# Fitting a helical minibinder to the sheet of a YbjN domain

A helix lying across a β-sheet has to cover the sheet's nonpolar side chains without leaving nearby charged groups short of water or partners. The site on this target, a YbjN domain-containing protein from Bacteroidales, posed just that problem: its strands mixed isoleucine, methionine and phenylalanine with arginine, aspartate and asparagine, and its loops added further charges.

Target sequence: MRQEEIVNEIIKKCGNAEIIPSMGWHFMYNGRNFFYITGKDDGMIRFCIPHLVKADGYDVTQLSEAINDTNRSVKFIKVVKLDCGSVSLNYDHKTSPDETAADIVSHIITALDFASAYLLNKLKRK

Starting minibinder, 63 residues: MKKKKIQKAIEKFAKEAKKNGGKSLIKKVKKFVKKKIDESGDAKERWLLYALLDALDFVVYNQ

Here is the predicted structure of the unmutated complex.
């Protein structure tokens, strides 16, 4: 699966993509910043929503429980608190020769969007 | 700091980290990026720097 095919499907679904040379592609979807990381030569790719929230804006226990609940309840997506306190969502995919960008890109973006909404809803106070 | 200057720095670090594959070099780059995030007054610049941290983690944790 070629990077160009993936980017074409991003543009088809989201209407935009901006290259960040040597890193990947930035695009906007549903009011959020997404990043397609061009991978290593091992067939691994990553889509992510960088910096969805900052950890220091939430109670430690509340955030930990929301992250765990989201990771447990939403398939495919990893919610990660980075060492710097930034919370991001990752979808890592191992490409195979038989699949196309059309088979996977829309699903990956939709799954990340759903997971972000799920996590943010869990962080709301009631 | 200007958007194109930060993008060039990000490109250089990401390319060097991917090329070398070394965990020690990637750790130094992460530390430098975190410092630049703390120094930045521009929201878009910070977002690009956070995206770089996700990219560096992708390189490191699958090696």
């Amino acid at each position: 699966m070629r990077q160009e095919e993936i980017v074409n499907e991003i543009i088809k679904k989201c209407g935009n993509a901006e290259i960040i040379p040597s890193m990947g592609w930035h695009f906007m979807y549903n009011g959020r910043n997404f990043f397609y990381i061009t991978g290593k030569d091992d067939g691994m790719i990553r889509f992510c929503i960088p910096h969805l929230v900052k950890a220091d804006g939430y109670d430690v226990t509340q955030l930990s429980e929301a992250i765990n609940d989201t990771n447990r309840s939403v398939k495919f997506i990893k919610v990660v608190k980075l060492d710097c306190g930034s919370v991001s969502l990752n979808y890592d995919h191992k490409t195979s020769p038989d699949e196309t960008a059309a088979d996977i890109v829309s699903h990956i973006i939709t799954a990340l969007d759903f997971a972000s909404a799920y996590l943010l809803n869990k962080l709301k106070r009631k | 700091m200007k958007k194109k200057k930060i993008q060039k720095a990000i490109e250089k670090f990401a390319k060097e980290a991917k090329k070398n594959g070394g965990k020690s070099l990637i750790k130094k780059v992460k530390k430098f990026v975190k410092k630049k995030i703390d120094e930045s007054g521009d929201a878009k610049e910070r977002w690009l720097l956070y995206a770089l941290l996700d990219a560096l983690d992708f390189v490191v944790y699958n090696q």

All structures were computer models, and the effects on binding were predicted from them rather than measured.

Most of the starting interface came from binder helix 3. Toward one end, its Trp47 and Ala51 lay against target Phe35 and Pro50. Its Asp54 made hydrogen bonds in the middle, and its Ala55 and Phe58 covered target Ile37 farther along. Each step below was made on the best design so far, called the reference, and compared with it.

## Step 1: Lys15→Leu + Leu48→Met

These replacements, in helices 1 and 3 respectively, left predicted binding about the same. Binder Lys15 had had no stable partner on the target, whereas Leu48 had rested on target Ile20. Methionine kept that position nonpolar, but the variant could not be placed reliably enough to tell whether the contact survived. Neither replacement was kept.

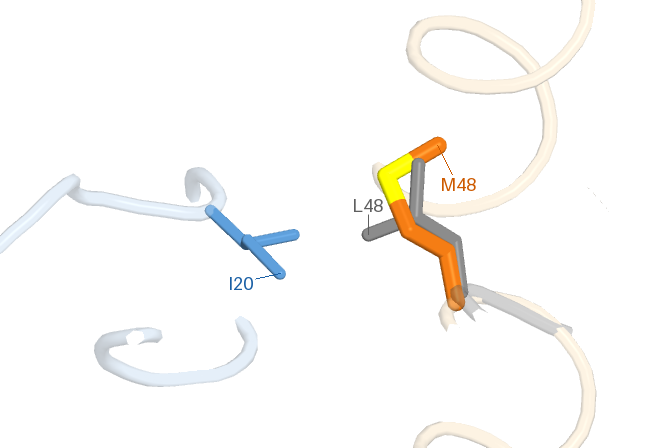
Leu48→Met beside target Ile20, with the old side chain in gray, the new one in orange and the target in blue. These views use one predicted model apiece and draw its polar contacts as dashes; the description keeps to bonds found in a majority of the models.

## Step 2: Gln63→Asp

An aspartate at the binder's C-terminus came out level in the prediction and was not retained. Gln63 had only grazed target Lys40, while Asp63 lay against it and formed a salt bridge. Binder Trp47 also picked up target Phe34. An ion pair on a loose chain end may barely repay the cost of ordering and desolvating its partners.

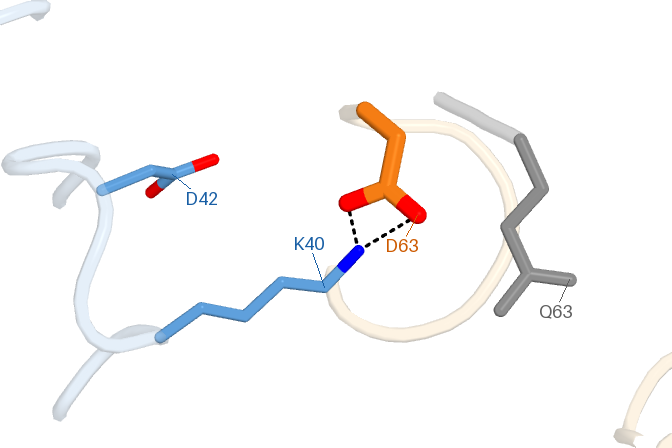
Gln63→Asp near target Lys40 and Asp42, with the old binder superimposed on the new pose.

## Step 3: Leu48→Val

Shortening Leu48 to valine in helix 3 made no appreciable difference to the prediction, so leucine stayed. Both side chains reached target Ile20, which suggested that this nonpolar contact tolerated some variation in size.

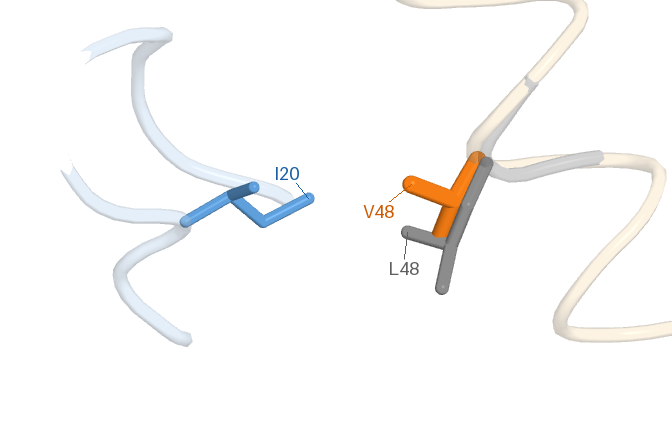
Leu48→Val next to target Ile20.

## Step 4: Tyr50→Glu + Phe58→Ile

With both of these helix 3 rings replaced, the design was predicted to bind more weakly and was dropped. Binder Tyr50 had lain against target His51, Cys84 and Ser86. Binder Phe58 had occupied a patch formed by target Ile37, Gly39, Met44, Ile45, Arg46 and Asp92. Lost aromatic surface was a plausible cause, but the variant's placement was uncertain and the two effects could not be separated.

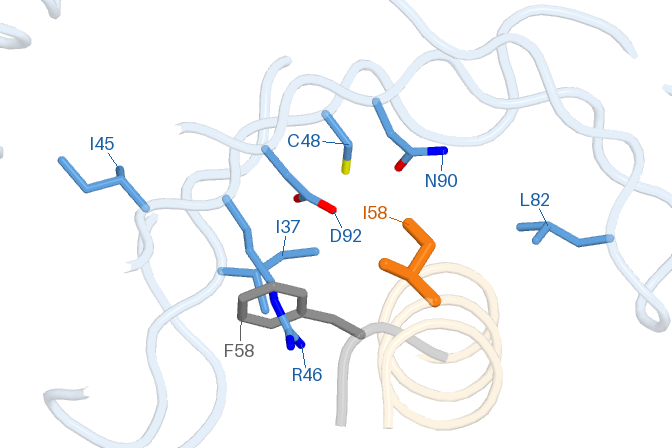
Phe58→Ile among target residues including Ile37, Ile45, Arg46 and Asp92.

## Step 5: Asp54→Glu

Lengthening the acid in the middle of helix 3 brought neither a predicted gain nor a loss. Binder Asp54 had made a hydrogen bond to target Ser88 and a backbone hydrogen bond to target Arg46. Keeping the charge may have been enough, although no dependable model showed where the glutamate went. Aspartate remained.

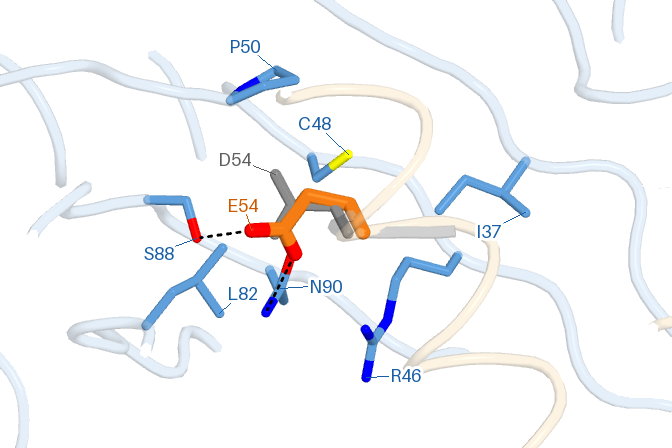
Asp54→Glu with nearby target residues including Arg46, Ser88 and Asn90.

## Step 6: Phe58→Glu

Glutamate at position 58 came out behind in the prediction and was discarded. Target Arg46 might have offered it a salt bridge, but the same patch held nonpolar side chains and the like-charged Asp92. The new contacts could not be established, so the cost of putting a charge where a ring had been remained an inference.

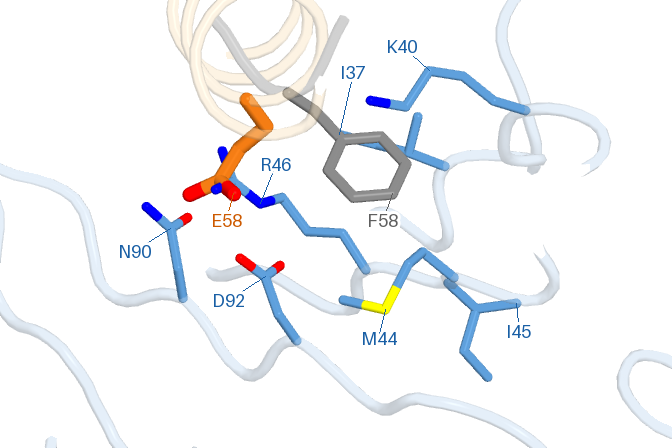
Phe58→Glu overlaid on the earlier design's pose, near target Ile37, Met44, Arg46 and Asp92.

## Step 7: Ala51→Ile

Enlarging Ala51 to isoleucine in helix 3 gave a predicted loss, and alanine was kept. Its methyl group had sat directly against target Phe35 and Pro50. The variant had no well-defined binding position, perhaps because a branched side chain here held the helix away from the sheet.

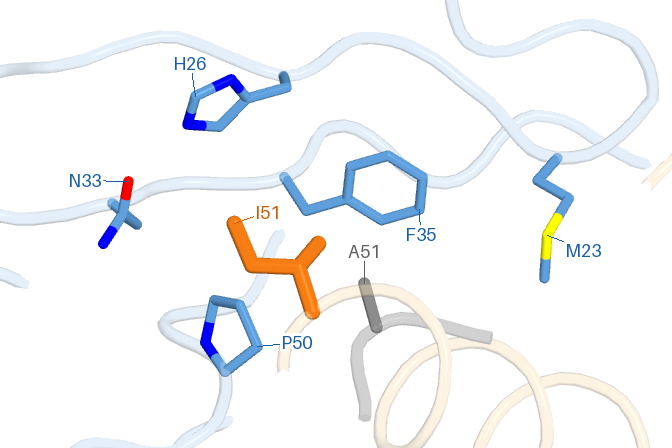
Ala51→Ile with target Met23, His26, Asn33, Phe35 and Pro50.

## Step 8: Tyr50→Val + Phe58→Ile

This double variant was expected to be a weaker binder and was set aside. Unlike step 4, it added no charge, so the glutamate was unlikely to have been the whole problem there. Valine and isoleucine offer less surface than the rings they replaced, and their β-branching is less than ideal in a helix. With no trustworthy pose, neither could be singled out.

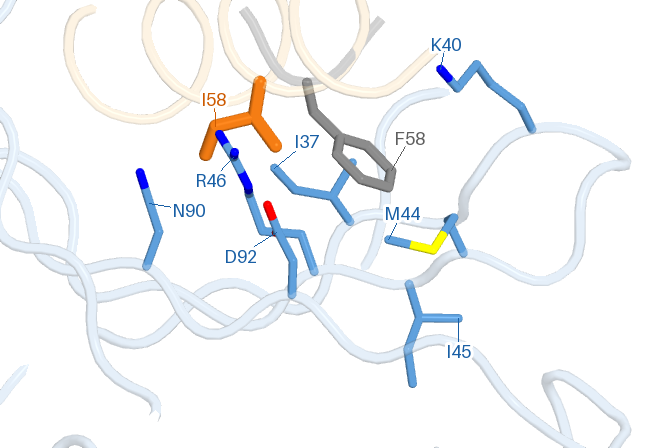
Phe58→Ile overlaid on the earlier design's pose, beside target Ile37, Met44, Ile45 and Arg46.

## Step 9: Trp47→Ile

Replacing Trp47 with isoleucine in helix 3 produced a large predicted gain, and this design became the reference. The indole had touched target His26, Asn33, Phe35 and Pro50, and isoleucine kept all but His26.

Other contacts shifted along the helix. Binder Lys44 formed a salt bridge with target Glu18, binder Asp54 gained a hydrogen bond to target Asn90, and binder Ala55 reached target Met23, while binder Tyr50 lost target Cys84. The bulky indole had probably kept the helix from settling, and a compact side chain may have relieved this while still covering the nonpolar patch.

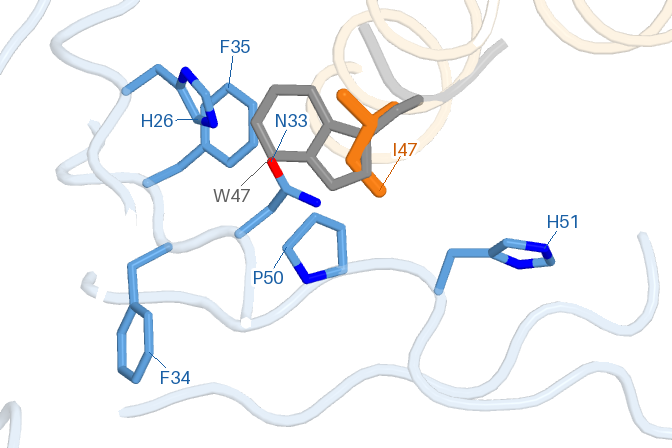
Trp47→Ile among target residues including His26, Asn33, Phe35 and Pro50.

## Step 10: Lys44→Glu + Phe58→His

The modelled interface deteriorated with these helix 3 replacements, and neither was carried forward. Reversing the charge at binder position 44 removed the salt bridge to target Glu18. Binder His58 stayed in its patch and hydrogen-bonded to the backbone of target Met44, but lost target Gly39 and Asp92. Either change could have been responsible. New contacts from binder Lys3 to target Glu18 and binder Ile10 to target Met23 evidently did not compensate.

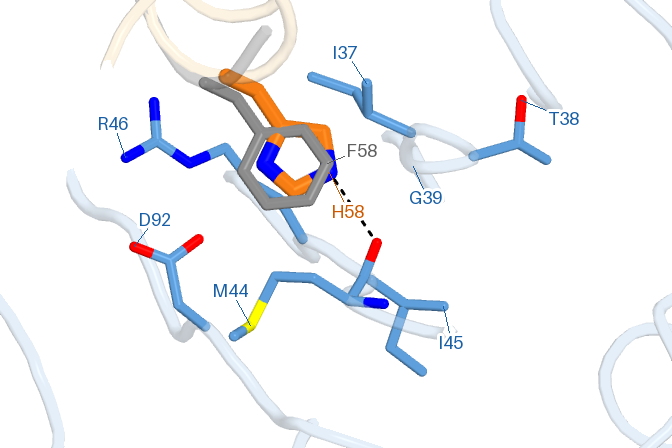
Phe58→His with target residues including Ile37, Gly39, Met44 and Asp92.

## Step 11: Tyr50→Trp

Tryptophan at position 50 in helix 3 came out far behind in the prediction, so tyrosine stayed. In the reference, that tyrosine lay against target His51 and Ser86. The wider indole may not have fitted this rather polar spot, though the variant's pose was too uncertain to demonstrate a clash.

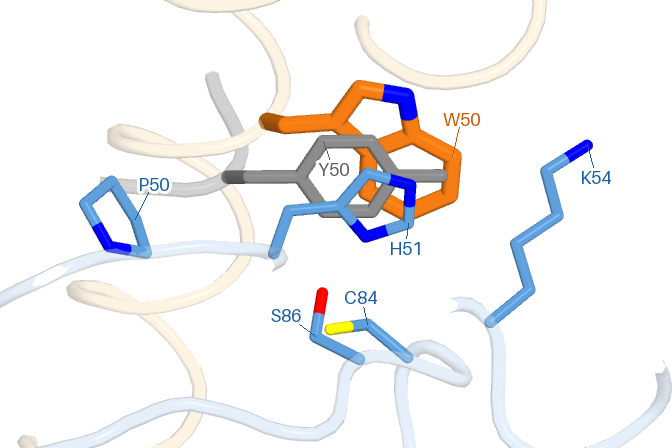
Tyr50→Trp beside target Pro50, His51, Lys54, Cys84 and Ser86.

## Step 12: Lys34→Tyr

Predicted binding was essentially unchanged by tyrosine at position 34 in helix 2, and the reference stood. The ring leaned on target Cys84 as the lysine had, and binder Ile10 gained a contact with target Met23. At this edge of the site, a ring and a lysine's hydrocarbon stem seemed to serve equally well.

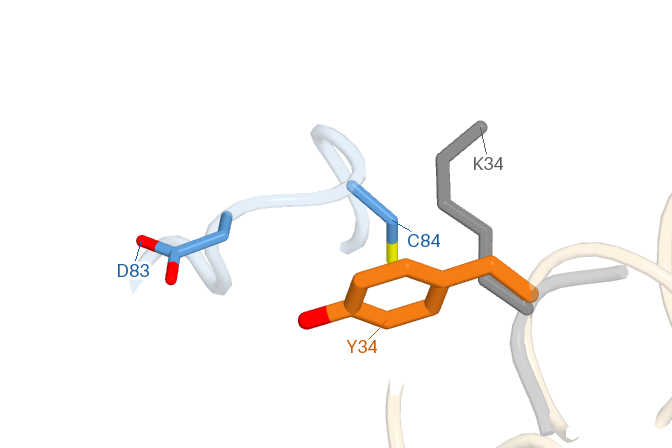
Lys34→Tyr next to target Asp83 and Cys84.

## Step 13: Phe58→Asn

With asparagine at position 58, the design was predicted to bind more weakly and was not kept. The short amide made no lasting contact with the patch the ring had covered, and binder Ala55 lost target Met23. Binder Asp54 gained a salt bridge to target Arg46, apparently too little to offset the missing packing.

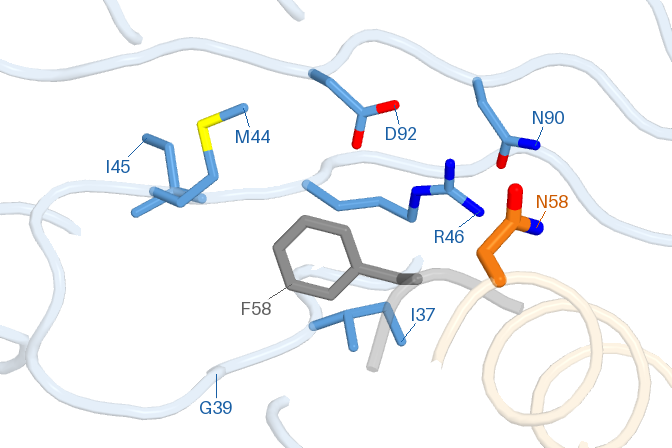
Phe58→Asn with target residues including Ile37, Met44, Arg46 and Asp92.

## Step 14: Lys34→Arg

Arginine at position 34 tied with the reference in the prediction and was not adopted. It too rested against target Cys84, reinforcing the impression that this helix 2 position accepted a range of long side chains.

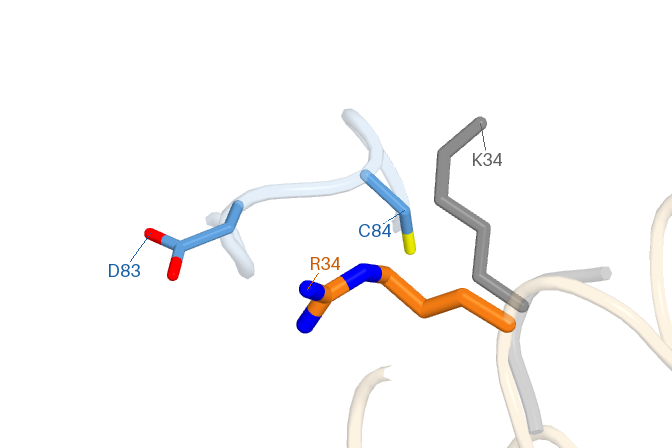
Lys34→Arg alongside target Asp83 and Cys84.

## Step 15: Lys18→Arg + Asn62→Tyr

These replacements, in helix 1 and the C-terminal loop, led to a predicted loss and were dropped. Binder Lys18 had only brushed target Lys40, as had binder Asn62 with target Asp42 and Met44. Neither new side chain found a stable partner, so the local contacts explained little. The cost may have been indirect, since binder Ala55 lost target Met23 and binder Phe58 lost target Ile37.

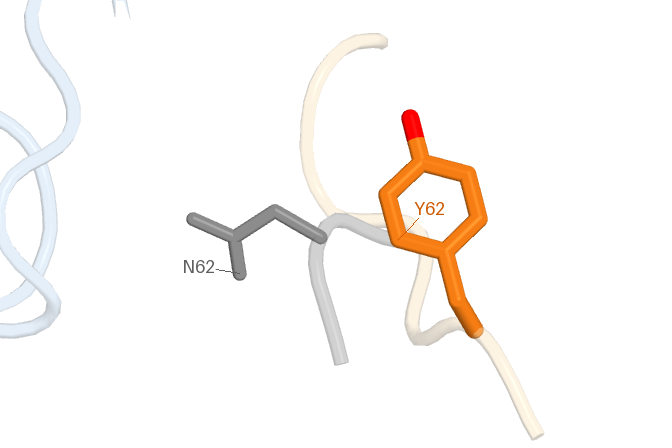
Asn62→Tyr with the old binder superimposed on the new pose and no target residue near enough to be drawn.

## Step 16: Phe58→Gln

The glutamine variant was expected to be a weaker binder, leaving the reference in place. Of the ring's former partners, binder Gln58 kept only target Arg46, and binder Ala55 came away from target Met23 and Ile37. Binder Ile10 and Leu53 reached target Met23 and Cys84 respectively, and binder Asp54 paired with target Arg46. As with asparagine, gains elsewhere seemed unable to make up for uncovering this patch.

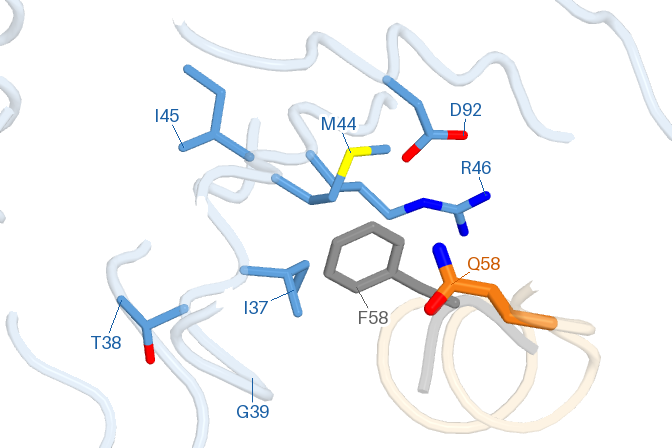
Phe58→Gln with target residues including Ile37, Ile45, Arg46 and Asp92.

## Step 17: Asp57→Arg + Phe58→Trp

With these adjacent helix 3 replacements, the design was predicted to bind more tightly and became the reference. Binder Trp58 kept all of phenylalanine's partners, added target Thr38 and hydrogen-bonded to target Asp92. An indole plausibly suited this mixed patch because it combines a broad nonpolar face with an NH donor.

Binder helix 1 also gained contacts, its Ala14 meeting target Ser22 and Met23 and its Lys18 bonding to the backbone of that serine. Meanwhile, binder Lys34, Asp54 and Ala55 lost their respective interactions with target Cys84, Ser88 (the hydrogen bond) and Met23.

Binder Asp57 had scarcely reached target Arg46 and Leu82, and Arg57 held no persistent contact. The contacts therefore pointed toward tryptophan, but neither replacement was tried alone, so the gain belonged to the pair.

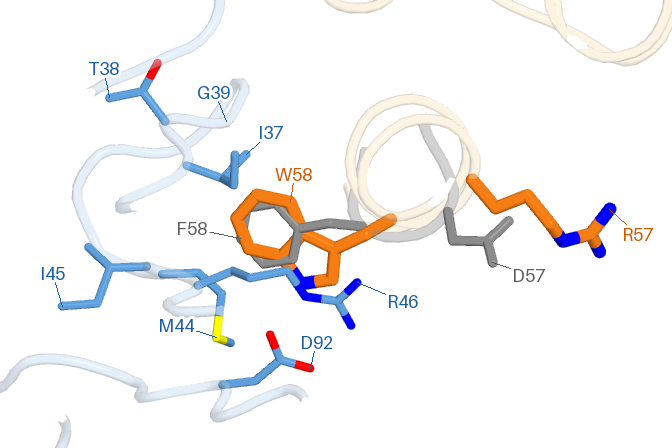
Asp57→Arg + Phe58→Trp with target residues including Ile37, Thr38, Arg46 and Asp92.

## The final design: Trp47→Ile + Asp57→Arg + Phe58→Trp

The best design carried the replacements from steps 9 and 17. It came out far ahead of the start in the prediction, with a confidently modelled interface.

Final sequence: MKKKKIQKAIEKFAKEAKKNGGKSLIKKVKKFVKKKIDESGDAKERILLYALLDALRWVVYNQ

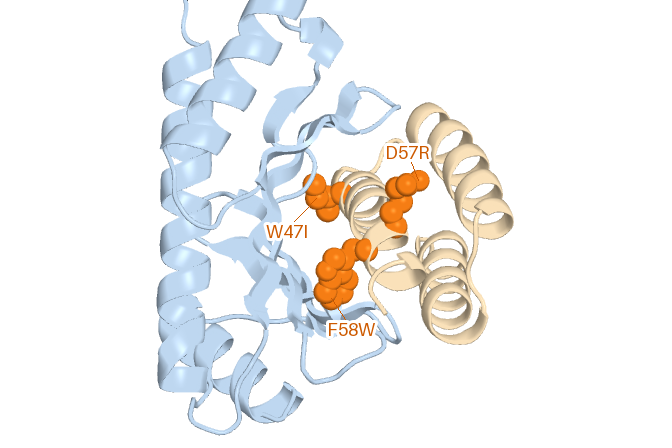
The whole final complex, with the target in pale blue, the binder in pale orange and the side chains that differ from the start as orange spheres.

## What this target wants from a binder

The predictions favored a helix seated closely on the sheet, with compact side chains over target Phe35 and Pro50. There, isoleucine did much better than tryptophan at binder position 47, and alanine did better than isoleucine at 51. The patch between target Ile37 and Asp92 instead favored a large aromatic at binder position 58, with the best result from tryptophan accompanied by Arg57. Tyrosine remained the preferred residue tried at binder position 50, against target His51 and Ser86.

Polar contacts complemented this packing in the final model. Binder Asp54 engaged target Arg46 and Asn90, and binder Lys44 and Lys30 paired with target Glu18 and Asp83 respectively, although their individual contributions were not isolated. Binder positions 34, 48 and 63 tolerated the replacements tried without benefiting from them.

The predictions argued against added bulk at binder positions 50 and 51, against smaller polar or acidic residues at 58, and against trading the aromatic packing there for a salt bridge elsewhere.